# Changing a three-helix minibinder against PRTRC system protein E

The starting design was a 68-residue minibinder whose second and third helices lay against strands and loops of its target, PRTRC system protein E from Sphingomonas.

Target sequence: MSKFNPSMLVPALAADKGSAARSAKDVALGNINRMKEQFAAGDAAEGKINFKGIDGGRVAFTIRVSNTPLVLEKTKVEDTEVEVREMSIPKANFTEALDYYADRIKAGEYDAQLATLTEKKAARTDKLRQTRATKKAAEPAK

Starting binder: SSLDRMEASFQGMAAEARRVARRDPRVQRAIDSLEARFAEARKDPPDVEELFLLYIIMQNLLGEVRRQ

Predicted complex (target, then binder):
């Protein structure tokens, strides 16, 4: 039924460039995947490691976006809300914990934090550039 | 011994958090509650999972009050 309409045309280059910009959510999920790879690699792990073994056979970790640890949980102790950015878990359950937080990120539970980080990054980039480049040459998704 | 080191570290963090949050009674009550729960979990047989949870909560509370 639907006939050709020129507005259906989306420039592949512009669409790719627009969709190639990595969202903070994609960065967070990519960082989680890197942590899983680093954990599996053990001593061969490369890059910055955001987890460490601690006493009791546990792993302490943060999940970072642009070097900022996400508030993973909020807990209330009496009348004080405590934002929890660093967690620990038995080593055997570390990958499962990372998958758990990846699922919550995908579900949008951290969108407000991620939006704030995106705004801070955009403001810094605008200040440095001064010129509005066509973002088509912008970034592939990866 | 491992639990003793964790307990000493927890107590140190609690002392520092009290010092940094000196006049905020809300935070002082939270520290008191965490200490009471830690002491209870430390009893024989120790509730190791609760001890780690309380340790992490105290650590994050201290970080939060330092950022104020």
């Amino acid at each position: 039924m639907s006939k050709f309409n020129p507005s259906m045309l989306v420039p592949a280059l512009a669409a790719d460039k627009g969709s190639a910009a990595r969202s903070a959510k994609d960065v967070a999920l990519g960082n989680i995947n890197r942590m899983k790879e680093q954990f599996a690699a053990g001593d061969a792990a490369e890059g910055k490691i955001n987890f460490k073994g601690i006493d009791g056979g546990r792993v302490a970790f943060t999940i970072r976006v642009s070097n900022t640890p996400l508030v993973l949980e909020k807990t209330k102790v009496e009348d004080t809300e405590v934002e929890v950015r660093e967690m620990s878990i038995p080593k055997a359950n570390f990958t499962e914990a990372l998958d758990y937080y990846a699922d919550r990120i995908k579900a949008g539970e951290y969108d407000a934090q991620l939006a704030t980080l995106t705004e801070k990054k955009a403001a810094r980039t605008d200040k440095l550039r001064q010129t509005r480049a066509t973002k088509k040459a912008a970034e592939p998704a990866k | 011994s491992s639990l003793d080191r964790m307990e000493a570290s927890f107590q140190g963090m609690a002392a520092e958090a009290r010092r940094v949050a000196r006049r905020d009674p809300r935070v002082q009550r939270a520290i008191d509650s965490l200490e009471a729960r830690f002491a209870e979990a430390r009893k024989d047989p120790p509730d190791v999972e609760e001890l780690f949870l309380l340790y992490i909560i105290m650590q994050n509370l201290l970080g939060e009050v330092r950022r104020q």

Helix 2 followed the target from V77 to T80, across an acidic loop. Helix 3 covered target T75, V82, V84 and M87 and made hydrogen bonds to the target's backbone. All structures and outcomes here come from computation, not from measurement.

Each candidate was built on the current lead, the best design up to that point, and compared with it. Changes carried forward only when a candidate took the lead.

## I57Y

Binder I57, in helix 3, rested against target T75 and V82. Scored against the target, I57Y showed a large loss in predicted affinity. The model could not place the variant reliably, so its contacts are unknown, but a tyrosine ring may be too bulky for this spot.

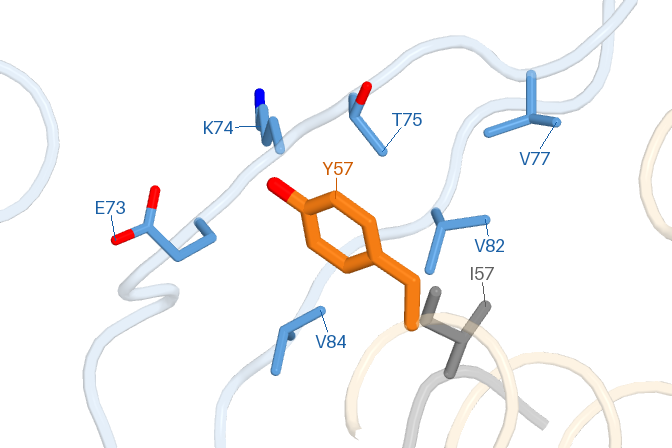
I57Y near target T75, V77, V82 and V84, with the old side chain gray, the new one orange and target residues blue. Each close-up shows one of several predicted models, with close polar atoms joined by dashes; only those that persist from model to model count as bonds in the text.

## S33N

In helix 2, S33 touched target E78 and hydrogen-bonded to it. S33N behaved in the model as a binder roughly equivalent to the current lead. Asparagine kept the bond and also reached target V77, apparently too small an addition to matter.

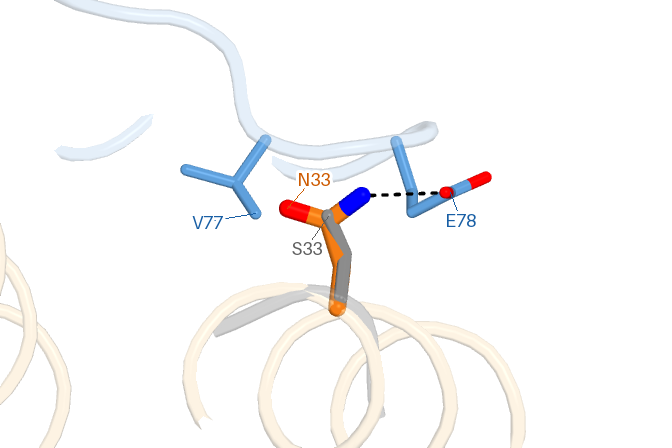
S33N beside target V77 and E78.

## F52Y/I57Y

This candidate changed two helix 3 residues: F52, which lay against target R58, and I57, over target T75 and V82. Introduced together, the tyrosines severely impaired predicted binding. No dependable pose emerged. I57Y had done the same alone, so the result said little about F52Y.

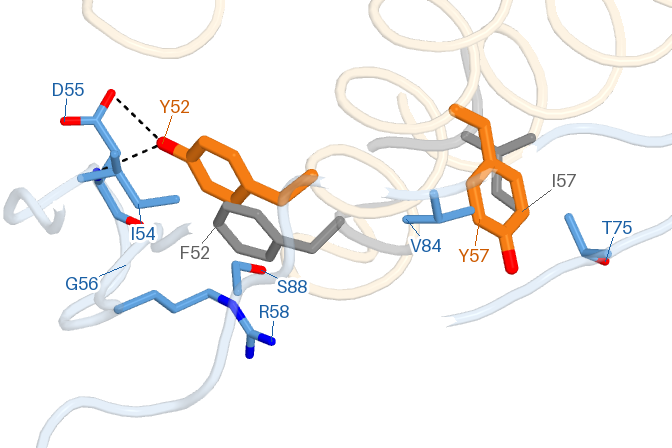
F52Y/I57Y with nearby target residues, including D55, R58, T75 and V84.

## R5N/N60I

R5, in helix 1, had no lasting target contact, while N60, in helix 3, touched target V84 and hydrogen-bonded to the backbone of R85 and E86. With R5N/N60I, the binder was predicted to bind far less readily. Its placement became uncertain. Isoleucine's side chain cannot form those bonds, which makes N60I the likelier cause, although it was not tested alone.

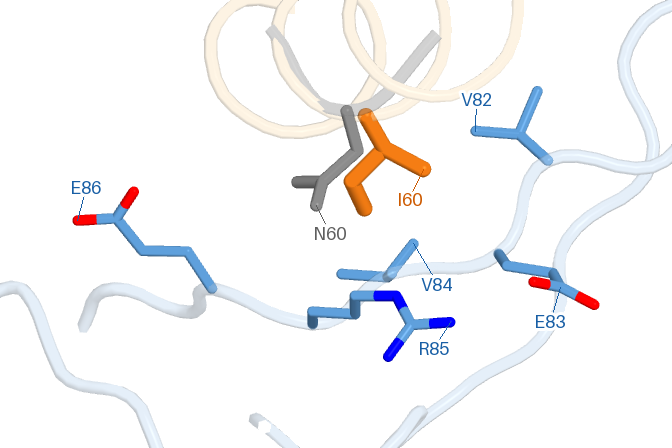
N60I, laid onto the earlier design's pose, beside target V84, R85 and E86.

## V27Y

V27, in helix 2, only grazed target T80. Against the current lead, V27Y roughly tied on predicted affinity. The ring made fuller contact with T80, but covering more of that residue seemed to be worth little.

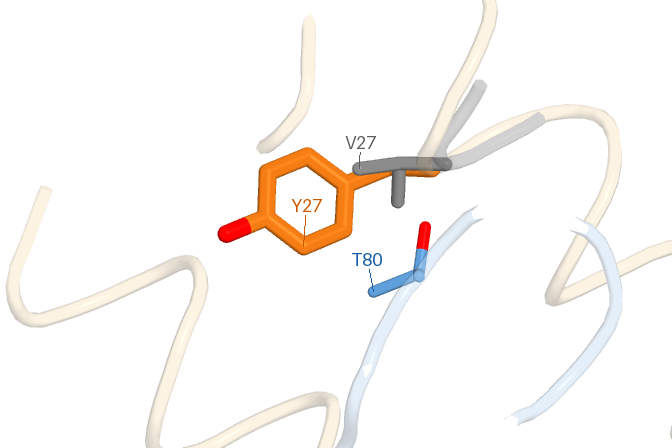
V27Y next to target T80.

## I56L/I57E

In helix 3, I56 leaned on target M87 and S88, and I57 on target T75 and V82. The I56L/I57E variant lost much of its predicted affinity. It had no trustworthy pose. Burying a charge against valine is a plausible cause, though the leucine may have contributed.

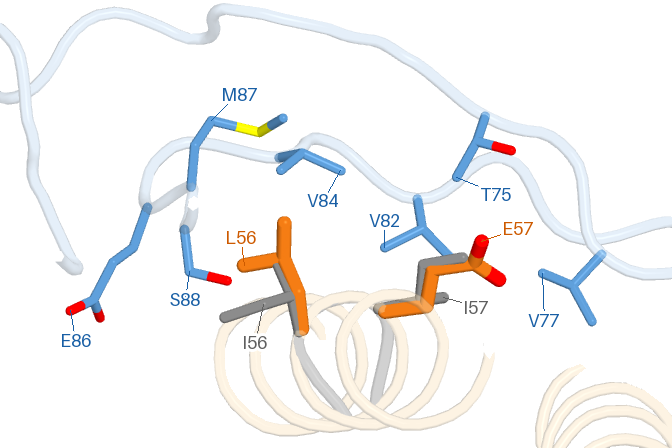
I56L/I57E, laid onto the earlier design's pose, near target T75, V82, M87 and S88.

## E64Q

E64, late in helix 3, hydrogen-bonded to the backbone of target E83 while pressing close to that residue's negative charge. Scored against the target, E64Q gave a large gain in predicted affinity and became the current lead.

Q64 bonded to the backbone of both target E81 and E83. Glutamine has about the same reach as glutamate, but it is neutral and its amide can donate hydrogen bonds as well as accept them. The change probably removed a repulsion and improved the match to the strand's backbone in one step.

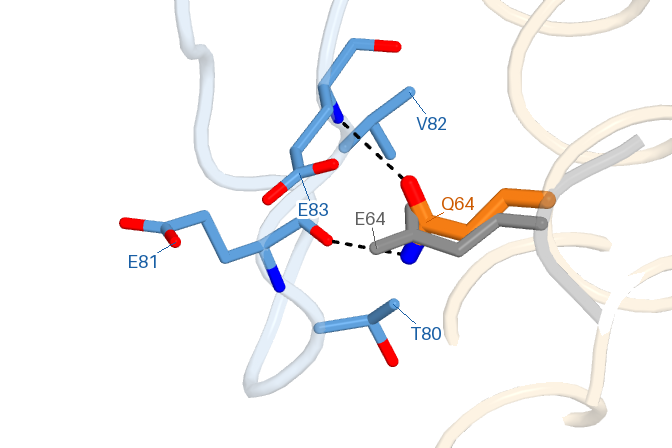
E64Q alongside target T80, E81, V82 and E83.

## I56M/R67A

Binder I56 touched target M87 and S88, and R67, at the end of helix 3, sat near the similarly charged target R85. I56M/R67A behaved as a weaker binder in the prediction. Methionine kept target M87 and traded S88 for V84, while alanine made no stable contact. Any relief of repulsion was apparently outweighed, though either change could be responsible.

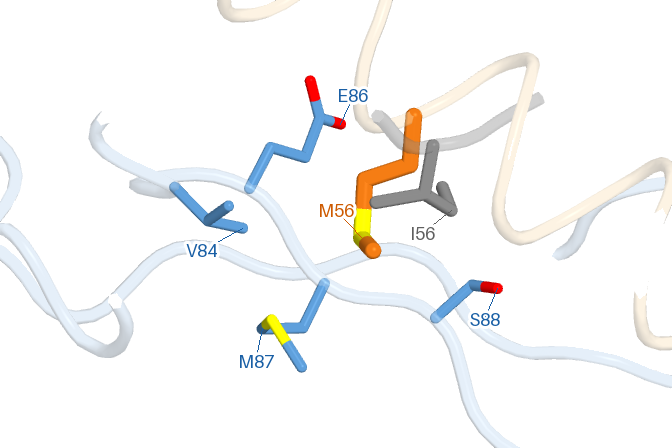
I56M among target V84, E86, M87 and S88.

## F52Y/I56F

Binder F52 lay on target R58, and I56, a turn along the helix, on target M87 and S88. Introducing F52Y/I56F had almost no effect on predicted binding, and the lead stayed.

Y52 kept target R58 and bonded to the backbone of D55. F56 spread across target I54, A60, E86, M87 and S88, and binder Q59 gained a hydrogen bond to target E86. These richer contacts do not explain the tie.

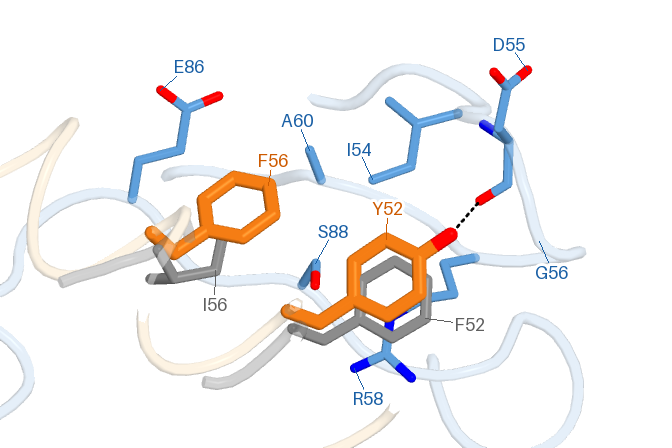
F52Y/I56F with target I54, D55, R58, A60, E86 and S88.

## S2Y/I56F

S2, at the start of helix 1, just brushed target D55 and G56, while I56 met target M87 and S88. Carrying S2Y/I56F, the binder was predicted to bind more readily. Both changes joined E64Q in the current lead.

Y2 settled onto target D55 and G56, and F56 again added target I54, A60 and E86. Binder F52 now reached target I54, and binder Q59 bonded to target E86. The larger rings probably covered surface that the smaller side chains had left open. Neither change was tested alone, so the credit belongs to the pair.

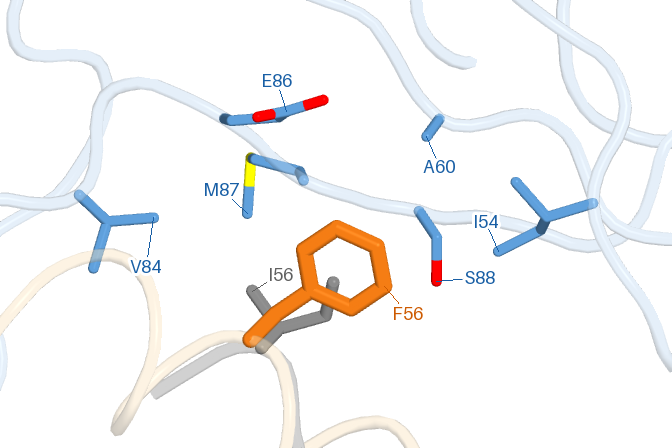
I56F against target I54, A60, E86, M87 and S88.

## R26K/F56Y

R26, in helix 2, touched target D79 and bonded through its own backbone to target T80. F56 occupied the patch around target I54 and M87. Against the current lead, R26K/F56Y came out about even on predicted affinity. Lysine reproduced arginine's contacts and tyrosine lost only target M87, suggesting that either ring suited position 56.

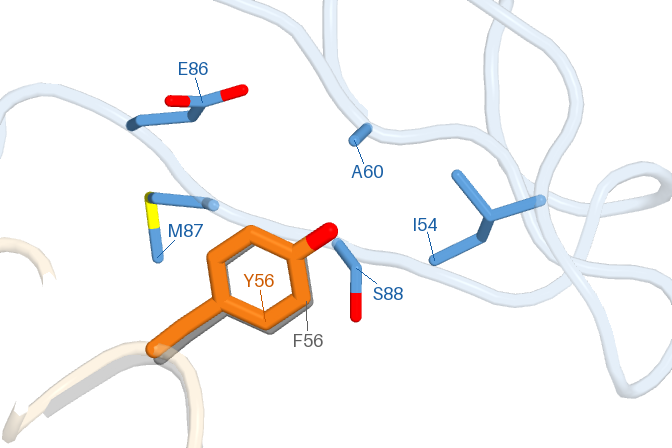
F56Y near target I54, A60, E86, M87 and S88.

## S33H/I57E

Binder S33 bonded to target E78, and I57 sat on target T75 and V82. The S33H/I57E variant lost predicted affinity. Histidine made the same contacts as the tolerated asparagine had, whereas E57 only skimmed target T75, V77 and V82. Lost nonpolar packing at position 57 is therefore the likelier explanation.

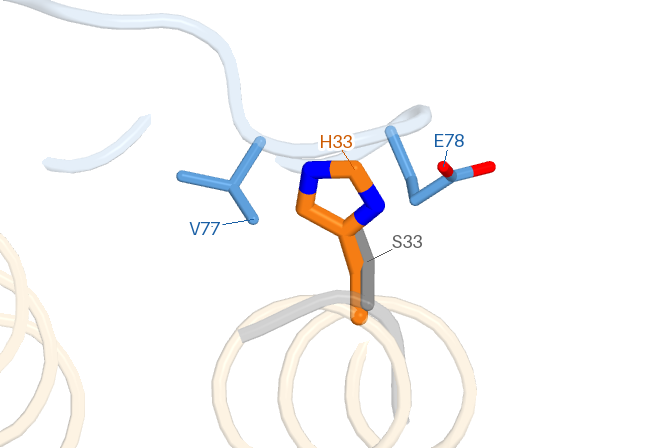
S33H beside target V77 and E78.

## R26D

Binder R26 lay against target D79, with its backbone bonded to target T80. Scored against the target, R26D showed essentially no change in predicted affinity. The backbone bond survived, although aspartate put a negative charge near D79. This position seemed to depend little on its side chain.

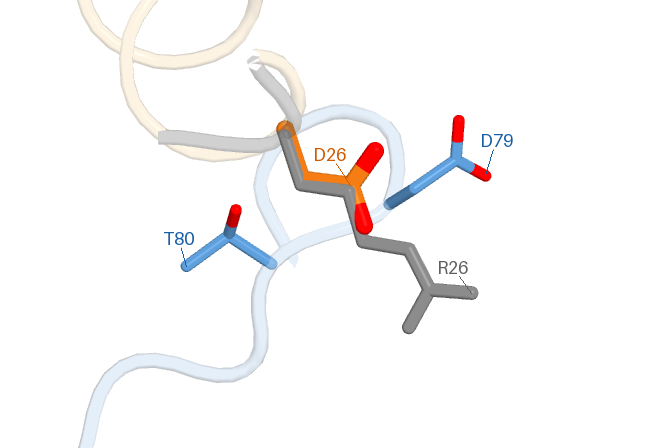
R26D next to target D79 and T80.

## L34F/R67K

L34, in helix 2, rested on target V77, and R67 lay against target R85 despite their shared charge. L34F/R67K behaved as a badly compromised binder in the model.

F34 reached target V82 as well as V77, and K67 stayed near target R85 without packing against it. Other contacts along helix 2 rearranged: binder V27 and A30 engaged target T80, R29 gave up its salt bridge to target D79 for contact with E78, and binder S33 lost its hold on E78. The bulkier ring may have nudged the helix out of place, though the two changes were not separated.

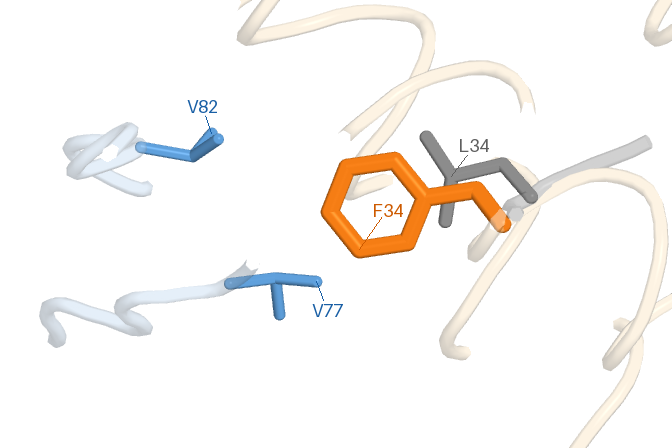
L34F against target V77 and V82.

## R19F

R19, in helix 1, made no consistent contact with the target. When introduced into the lead, R19F left predicted binding about where it was. Phenylalanine found no partner either, as expected away from the interface.

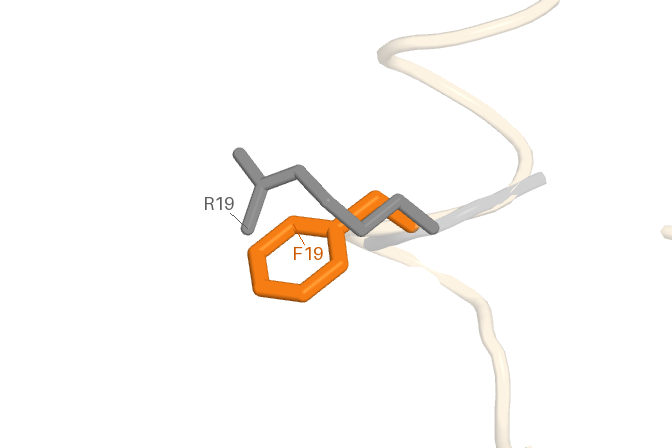
R19F, with no target residue close enough to be drawn.

## R26M/F52L

Binder R26 contacted target D79 and T80, while F52 lay against target I54 and R58. With R26M/F52L, the binder was expected to bind far less readily.

Methionine kept the old contacts and added packing against target T80. Leucine lost target I54, and its neighbours suffered too: binder F56 let go of target M87, and binder Q59 lost its bond to target E86. Since position 26 had tolerated even a charge reversal, the missing ring at 52 is the likelier cause.

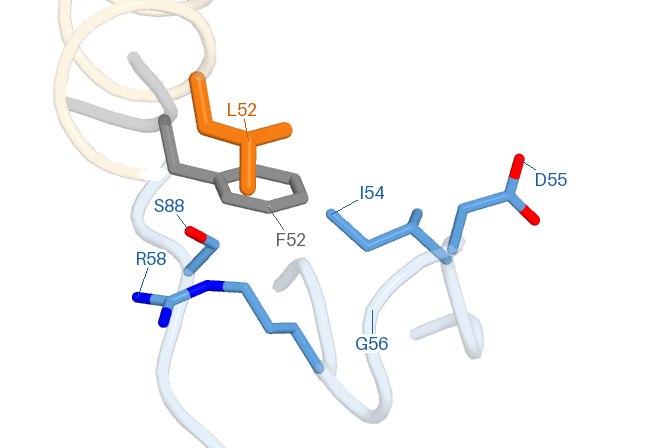
F52L among target I54, D55, G56, R58 and S88.

## S33G/R67Q

Binder S33 held target E78, and R67 touched target R85. Against the current lead, S33G/R67Q lost on predicted affinity. Glycine scarcely reached E78, which binder R29 now touched, and glutamine had no regular partner. Glycine removed a hydrogen bond and tends to destabilize helices, so it is the stronger suspect, but R67Q may have played a part.

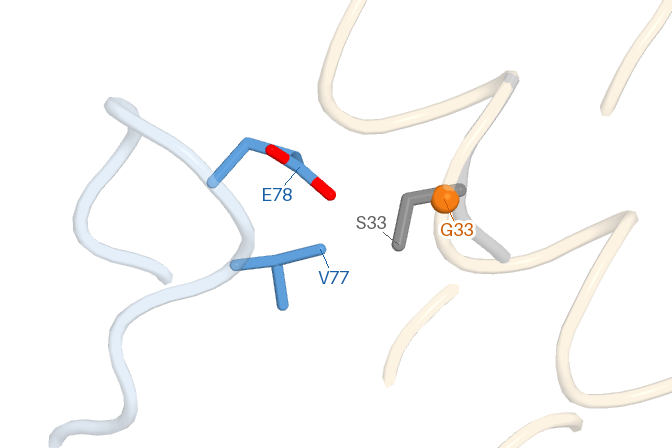
S33G near target V77 and E78.

## V27N/E49N

V27 made only glancing contact with target T80, and E49, in helix 3, had no persistent contact. The V27N/E49N variant gave up predicted affinity. Yet N27 bonded to target T80, N49 brushed target R58, and binder R29 touched target E78. The contacts do not explain the loss, though asparagine's poor fit in helices might.

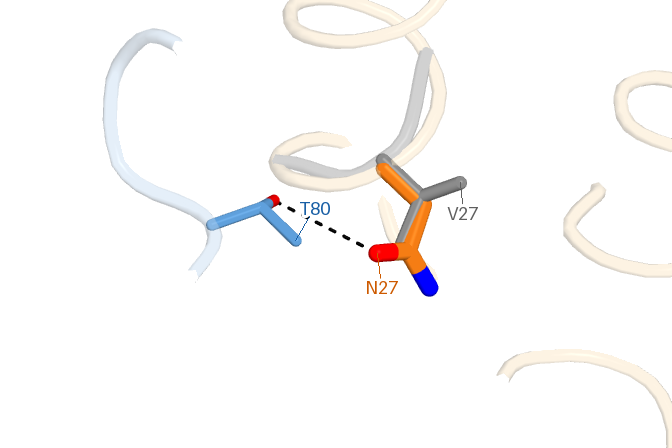
V27N next to target T80.

## R26Q/R67E

Binder R26 met target D79 and T80, and R67 sat against target R85. Scored against the target, R26Q/R67E showed little change in predicted affinity. Glutamine kept the old contacts and added a bond to the backbone of target D79. E67 formed no stable contact, so reversing the charge did not yield a salt bridge with target R85.

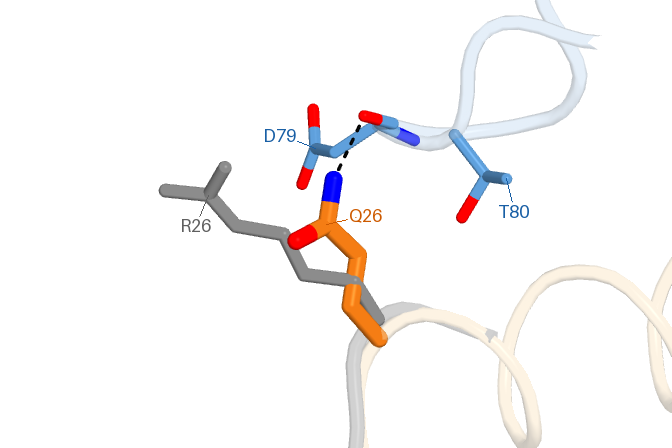
R26Q beside target D79 and T80.

## The final design: S2Y/I56F/E64Q

The best design overall carried S2Y/I56F/E64Q. It was predicted to bind far better than the start, and its interface, which also included a salt bridge from binder R5 to target D55, was modelled with confidence.

Final binder: SYLDRMEASFQGMAAEARRVARRDPRVQRAIDSLEARFAEARKDPPDVEELFLLYFIMQNLLGQVRRQ

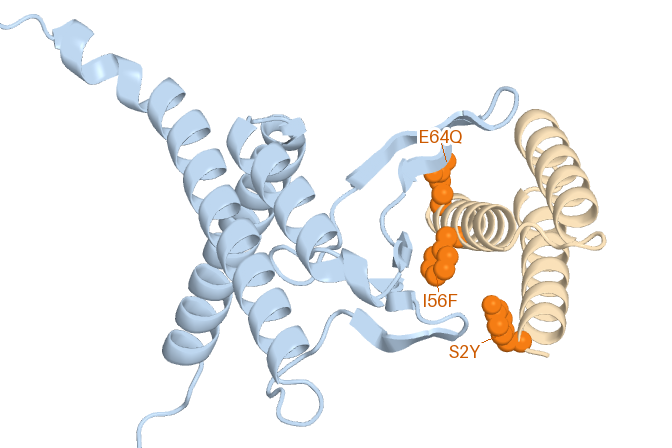
The whole final complex, with the target pale blue, the binder pale orange and the side chains that differ from the start as orange spheres.

## What this target wants from a binder

The predictions favor a helix 3 that pairs neutral amides with the target's backbone from E81 to E86. Glutamine at binder position 64 is the clearest case, and asparagine at 60 probably serves a similar role. Beside these, they favor isoleucine at 57 over target T75 and V82, and aromatic rings at 52 and 56 around target I54. Phenylalanine at 56 helped in combination with tyrosine at 2, which covered target D55 and G56.

On helix 2, they favor keeping leucine at 34 against target V77, a hydrogen-bonding side chain at 33 for target E78, and probably the salt bridge from R29 to target D79. Binder position 26 accepted varied side chains, and single changes at 19 and 27 made little difference.

The predictions argue against an acid at 64 and tyrosine at 57. With less certainty, because the changes came in pairs, they also argue against a charge at 57, a nonpolar side chain at 60, losing the ring at 52, extra bulk at 34 and glycine at 33. Added contacts alone were a poor guide, since several candidates gained them without any rise in predicted affinity.